The target is a GNAT family acetyltransferase from Pseudomonadota.

Target sequence: MKIIQIKSMPEPKIIKELYSLNQDNVPALGSLSTETELEELIKLSDTSMYIFSNNEIIGFLVCFRERSKYHSPNYIFFNNNESKFMYVDRIAIKQNNINKGLGSLLYNKLYKLAALKQLPICCEVNTIPINQISLNFHYKNNFKPVGEYDFDDHSVVYLKKEDHYLNKQQL

Starting minibinder: MAFFGFGQSNEEERLLERLYRAYLEFEAEARRRDGGRSQKEIFEEFLEKAPEEDREALEDDPGLFLALRAAVRRYARRR

Backbone model:
């Protein structure tokens, strides 16, 4: 098992697997009409990574920085309210591998990358319909609410993890 | 949108629905006493007067609390 950070566009086989994993997690993740849309997200991203195990992709995430061309309403909330940030647009774990700490594995790698650049990590999670697993996970990882929004058919909470929030200070 | 590939359980949805219905009953009674009170004031009083087990559930589960508050807010917008 290893985490692979995407440095250049992956081979078509990898893109197909990532796309399949994204679509298996719809509607919690935004649907992508084509594999090309996924490629465009990865190209636009600051940080994308996936977990590779037993010749299979079993998880991934995609993140954007401030002032990217990404235009989702949830991203725009953070782009309007934070000067610098790492926004987690999507994270998915393959169904057969949930509850094995793989979400923590991806986030721990992301925390290290964000710490090097002193970036808070930002995301949103559904409150209506409730996404209990994601809410509990993020609260346990010291994400704090910084806003809420009610869309026509769902509601979200905006969450922020300060990079240095829990770091000890020299005394 | 962040996601871990797992939907919420039926138990969590049923608890949220029960709490939401309890709130709606509380609001109806509160508005019979004083129809001019804000939704926020009534919601805060609901939480203060909730049975201990409901308060503990909401305190132990910040996600449940946020979902209840969102449901109540959405109801207020549609009235």
């Amino acid at each position: 098992m290893k985490i692979i950070q995407i440095k250049s566009m992956p081979e078509p086989k990898i893109i197909k697997e990532l796309y399949s994993l994204n679509q298996d997690n719809v509607p919690a993740l935004g649907s992508l009409s084509t594999e090309t849309e996924l490629e465009e997200l990865i190209k636009l991203s600051d940080t994308s990574m996936y977990i590779f195990s037993n010749n299979e992709i079993i998880g991934f995430l995609v993140c954007f920085r401030e002032r990217s061309k990404y235009h989702s309403p949830n991203y725009i909330f953070f782009n309007n309210n934070e000067s610098k940030f790492m926004y987690v647009d999507r994270i998915a774990i393959k169904q057969n591998n949930i509850n094995k700490g793989l979400g923590s594995l991806l986030y721990n790698k992301l925390y290290k990358l964000a710490a090097l650049k002193q970036l808070p990590i930002c995301c949103e999670v559904n409150t209506i319909p409730i996404n209990q697993i994601s809410l509990n996970f993020h609260y346990k990882n010291n994400f704090k609410p910084v806003g809420e929004y009610d869309f026509d058919d769902h509601s979200v909470v905006y969450l922020k993890k300060e990079d240095h929030y829990l770091n000890k200070q020299q005394l | 949108m962040a996601f871990f590939g797992f939907g919420q359980s039926n138990e969590e949805e049923r608890l949220l629905e029960r709490l939401y219905r309890a709130y709606l009953e509380f609001e109806a009674e509160a508005r019979r006493r004083d129809g001019g009170r804000s939704q926020k004031e009534i919601f805060e009083e609901f939480l203060e007067k909730a049975p201990e087990e409901d308060r503990e559930a909401l305190e132990d589960d910040p996600g449940l609390f946020l979902a209840l508050r969102a449901a109540v807010r959405r109801y207020a917008r549609r009235r």

Every structure and outcome here was computed rather than measured, so the effects are plausible but untested predictions.

The first round tried R74→M, in the binder's fourth helix. The arginine lay against the target's I128 and hydrogen-bonded to S155 and the backbone of F151, D152 and H154. The modelled interface deteriorated, and the change was dropped. The variant could not be placed reliably on the target, probably because methionine keeps much of arginine's reach but cannot donate those hydrogen bonds.

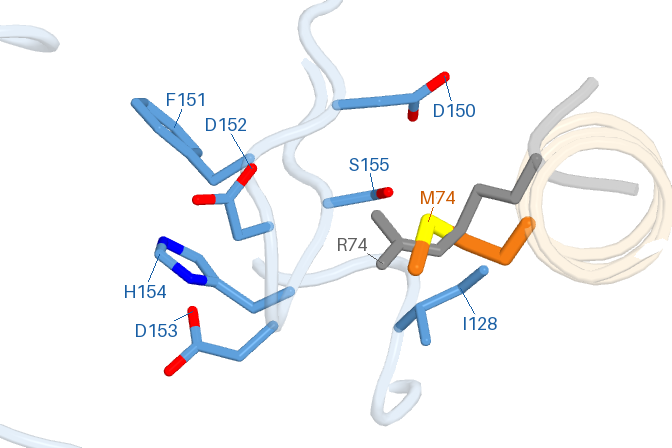
R74→M beside the target's I128 and D150 to S155, with the old side chain in gray, the new one in orange and target residues in blue. Dashes in these pictures mark polar contacts in a single prediction; the text follows the consensus of the predictions, so the two can differ.

Round two made Q8→R in the binder's N-terminal loop, where glutamine hydrogen-bonded to the backbone of the target's I130. With arginine, the modelled interface deteriorated. No dependable binding arrangement emerged. Arginine can donate hydrogen bonds too, so its length or charge may have been the difficulty.

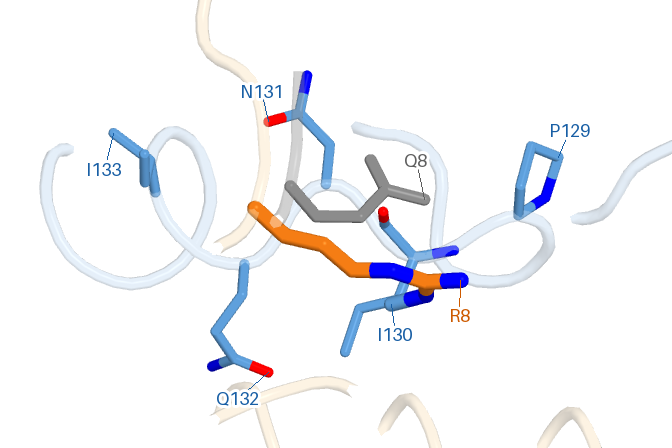
Q8→R next to target residues P129 to I133.

Round three, Q8→W, replaced the same glutamine, the partner of the target's I130 backbone. Again the modelled interface deteriorated, and the binder's placement was uncertain. Since tryptophan is neutral, charge could not explain both results. More likely, this spot suited a modest polar side chain better than a large one.

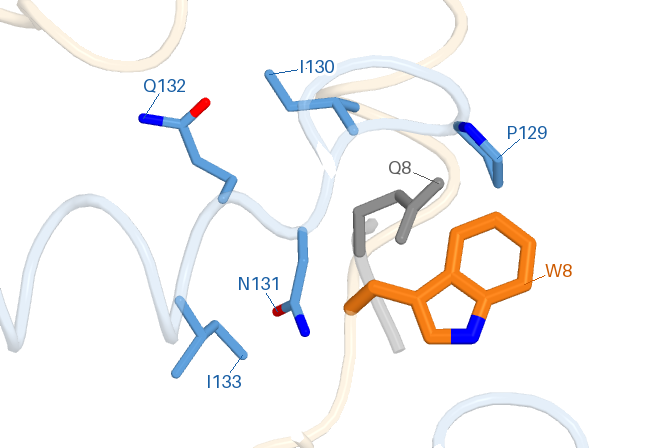
Q8→W with the target's P129 to I133.

Next came A2→P, at a binder loop residue that only grazed the target's I91. The modelled interface was essentially unchanged, so alanine stayed. Proline made no consistent contact, and presumably there had been little to lose.

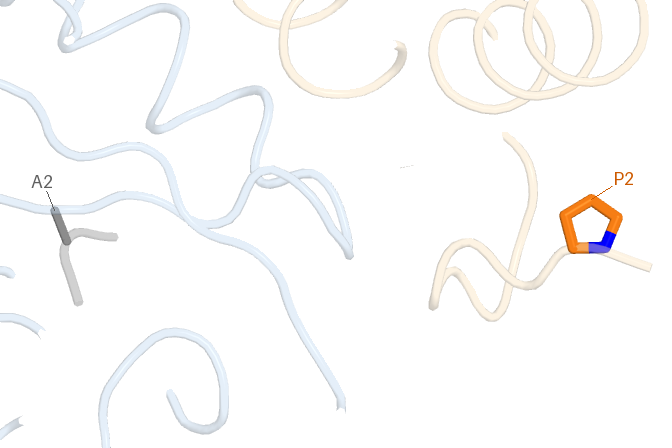
A2→P, with the old binder overlaid on the new pose and no target residue near enough to draw.

In round five, A67→S altered an alanine in the binder's fourth helix that rested on the target's T127 and I130. The modelled interface improved, and this variant became the parent sequence. Serine kept both contacts and added a hydrogen bond to the T127 backbone. Its hydroxyl apparently reached a polar partner while adding very little bulk.

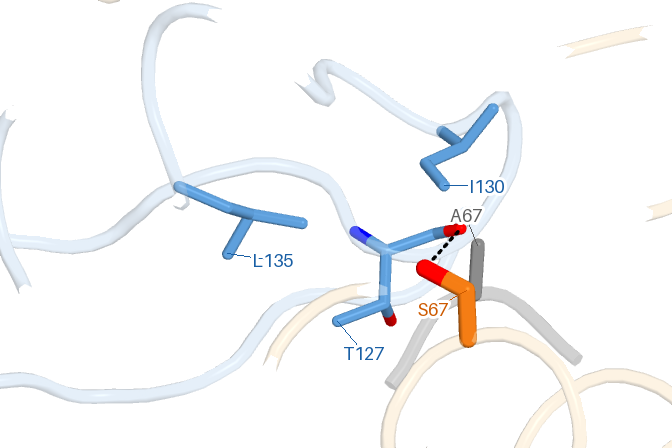
A67→S among the target's T127, I130 and L135.

Round six tested F3→R in the binder's N-terminal loop, where phenylalanine sat against the target's I91 and S134. The modelled interface held about level, and the change was not kept. Arginine lay along the target's A28, E124 and V125, hydrogen-bonded to N126 and made a backbone-to-backbone bond with A28. Meanwhile, binder M1 lost the target's V88 and C123, and binder A2 lost A28. Gains and losses may have cancelled.

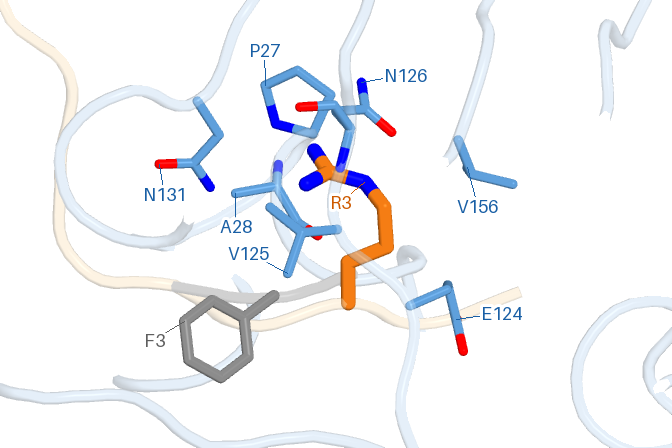
F3→R with target residues including A28, E124, V125 and N126.

Round seven introduced A70→R in the binder's fourth helix. This alanine made only glancing contact with the target's T127, I128, D150 and S155. The modelled interface deteriorated sharply, and the change was discarded. No reliable placement was found. Although D150 offered an opposite charge nearby, there was probably too little room for arginine between helix and target.

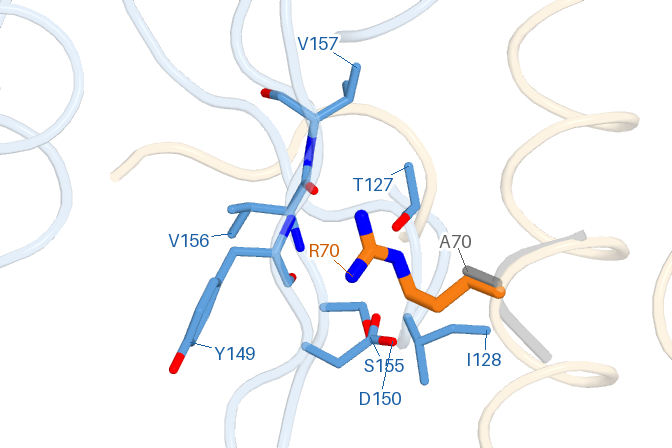
A70→R, overlaid on the earlier design's pose, near the target's T127, I128, D150 and S155.

With F3→N, round eight returned to the binder phenylalanine that lay on the target's I91 and S134. This time the modelled interface improved, and N3 joined S67 in the parent sequence. Asparagine itself only brushed the target's A28, L29 and I91. Binder M1 and A2 lost the same contacts as in round six, but binder F4 now met the target's H138. A smaller residue may have let the loop settle differently, though the contacts leave the gain partly unexplained.

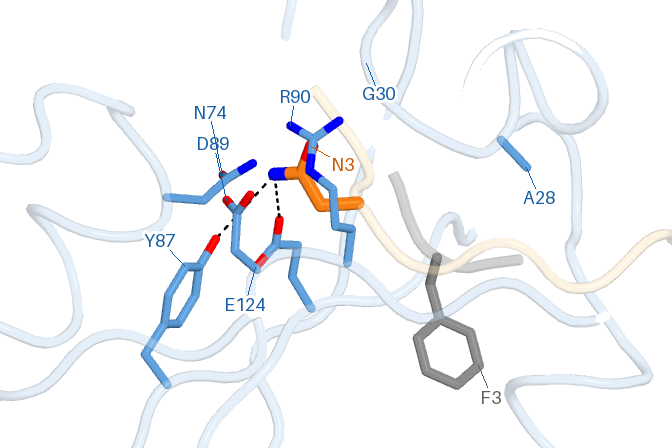
F3→N with target residues including A28, D89, R90 and E124.

Round nine made L16→F in the binder's first helix, where leucine leaned on the target's I130. The modelled interface was neither better nor worse to any clear degree, and leucine was retained. Phenylalanine also leaned on I130, while binder N3 picked up a hydrogen bond to the target's A28 backbone. Either hydrophobic side chain seemed adequate here.

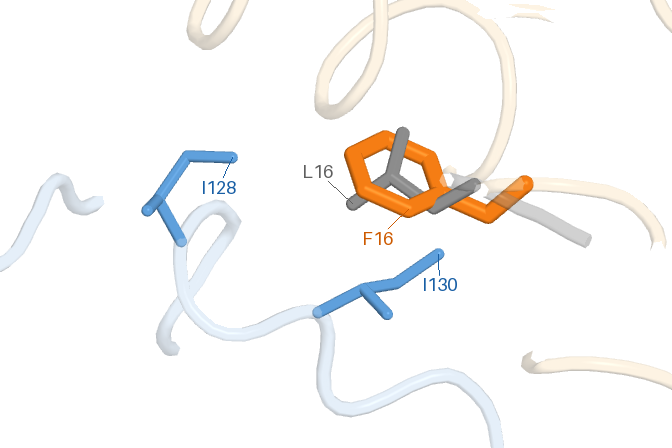
L16→F beside the target's I128 and I130.

In round ten, N3→Y replaced the binder asparagine that lightly touched the target's A28, L29 and I91. The modelled interface deteriorated, so asparagine remained. For all its size, tyrosine merely skimmed the target's I91 and N131. Taken with the phenylalanine and arginine results, this suggested that the loop did best with a compact residue here.

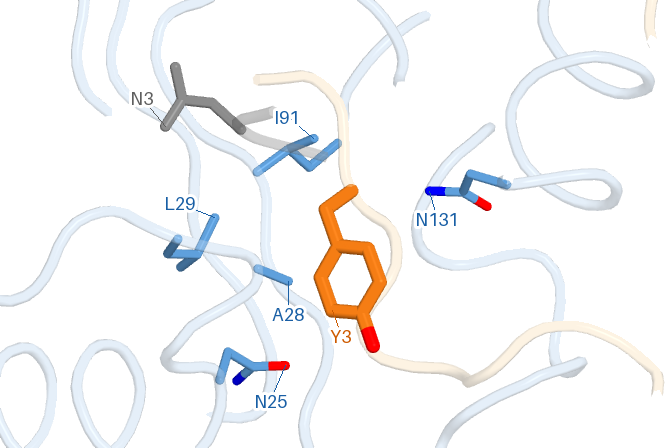
N3→Y, with the old binder overlaid on the new pose, near the target's A28, L29, I91 and N131.

Round eleven tried R74→Y. In the parent sequence, this binder arginine lay against the target's I128 and H154 and hydrogen-bonded to S155 and the backbone of F151, D152 and H154. A large deterioration of the modelled interface followed, and the change was set aside. The variant had no trustworthy placement. A hydroxyl on a rigid ring presumably could not stand in for a guanidinium group, which donates hydrogen bonds in several directions.

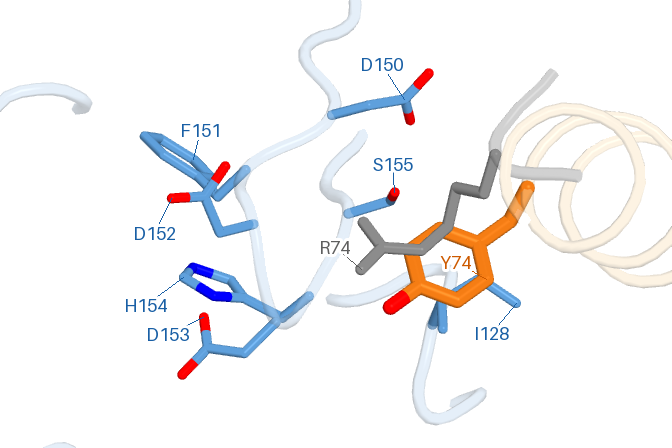
R74→Y facing the target's I128 and D150 to S155.

Round twelve, G63→Y, involved a glycine early in the binder's fourth helix that was just within reach of the target's I130, L135 and Y139. The modelled interface deteriorated, and glycine stayed. Tyrosine did nestle against the target's L135, Y139, P145, V157 and L159. However, binder L66 lost the target's V157, and binder R73 stopped packing against D150. The ring may have made its contacts at the cost of the helix's overall fit.

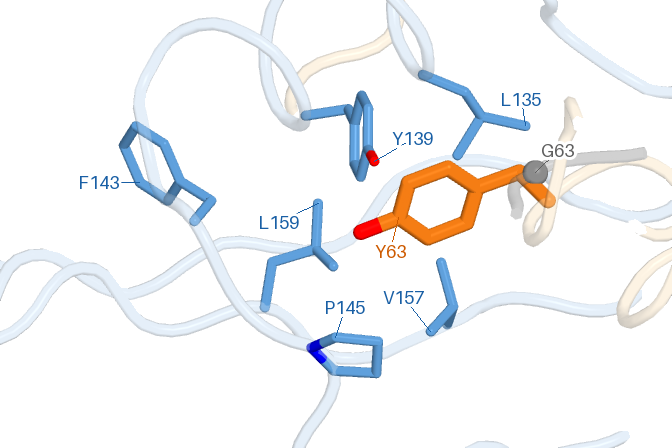
G63→Y among the target's L135, Y139, P145, V157 and L159.

Round thirteen brought E12→I in the binder's first helix, where glutamate rested against the target's Q132. The modelled interface improved greatly, and I12 entered the parent sequence. Isoleucine kept Q132 and also reached the target's I130. Binder F6 gained contact with the target's Q95, and binder Q8 settled against N131 and hydrogen-bonded to the Q132 backbone, although binder R74 lost its packing on H154. A hydrophobic side chain probably suited the edge of I130 better than a charge did, and may have helped seat the neighbouring binder loop.

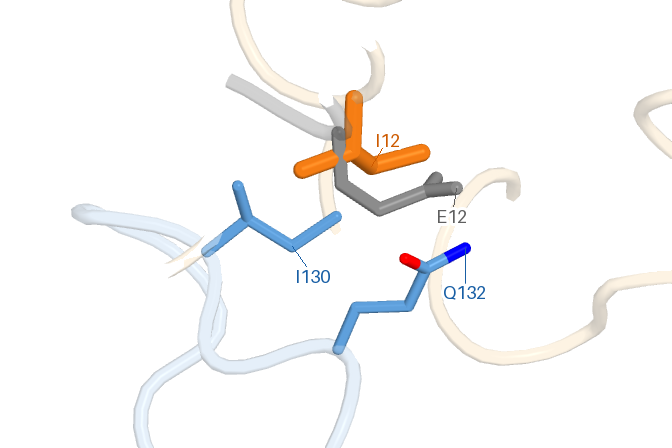
E12→I against the target's I130 and Q132.

Round fourteen tested R74→L, at the binder arginine that still touched the target's I128 and hydrogen-bonded to S155 and the adjoining loop backbone. Here the modelled interface deteriorated severely, and arginine was kept. Leucine preserved the I128 contact but none of the hydrogen bonds. Along with methionine and tyrosine, it pointed to arginine's polar tip as the part that mattered most.

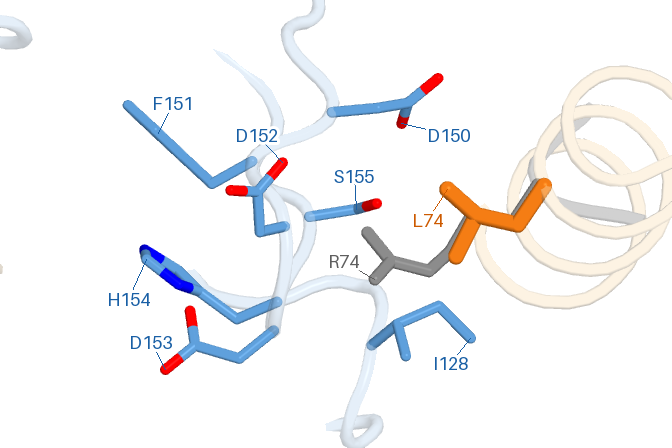
R74→L near the target's I128 and D150 to S155.

Round fifteen made F6→Y in the binder's N-terminal loop, where phenylalanine lay against the target's N25 and Q95. The modelled interface stayed much the same, and the change was not adopted. Tyrosine remained on N25 and hydrogen-bonded to its backbone, but lost Q95, in what looked like an even exchange.

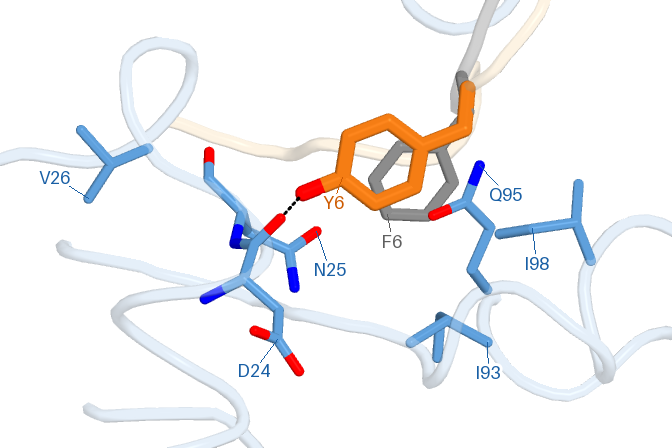
F6→Y with target residues including N25 and Q95.

The best design overall carried F3→N/E12→I/A67→S. Its modelled interface was greatly improved over the start and was predicted with confidence.

Final sequence: MANFGFGQSNEIERLLERLYRAYLEFEAEARRRDGGRSQKEIFEEFLEKAPEEDREALEDDPGLFLSLRAAVRRYARRR

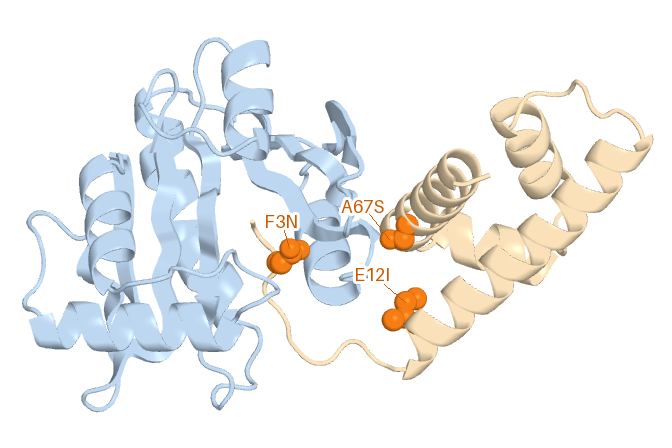
The whole final complex, with the target in pale blue, the binder in pale orange and side chains that differ from the start as orange spheres.

So what does this target want from a binder? The predictions favor arginine at binder position 74, hydrogen-bonding to the target's F151 to S155 segment. Beside it, binder R69, R73 and R77 formed salt bridges with the target's E148 and D150, while binder P62 and L66 covered the target's Y139 and V157, though none of these was varied. Around the target's I130, the predictions favor hydrophobic residues on the binder, with isoleucine at 12 and leucine or phenylalanine at 16, together with a serine at 67 that can reach the target's T127 backbone.

In the binder's N-terminal loop, they favor glutamine at 8 and asparagine at 3, and accept phenylalanine or tyrosine at 6. In the final model, binder N3 hydrogen-bonded to the target's A28, N126 and N131, contacts it had not shown when first introduced. Binder M1 and A2 made backbone bonds with the target's D89 and E124, and binder F4 lay against I91, F137 and H138.

The predictions argue against replacing binder R74, keeping glutamate at 12, or putting bulky side chains at 3, 8, 63 or 70. Apparent space beside the target did not always accommodate a larger residue, and a new contact did not help when the rest of the binder gave up its fit in exchange.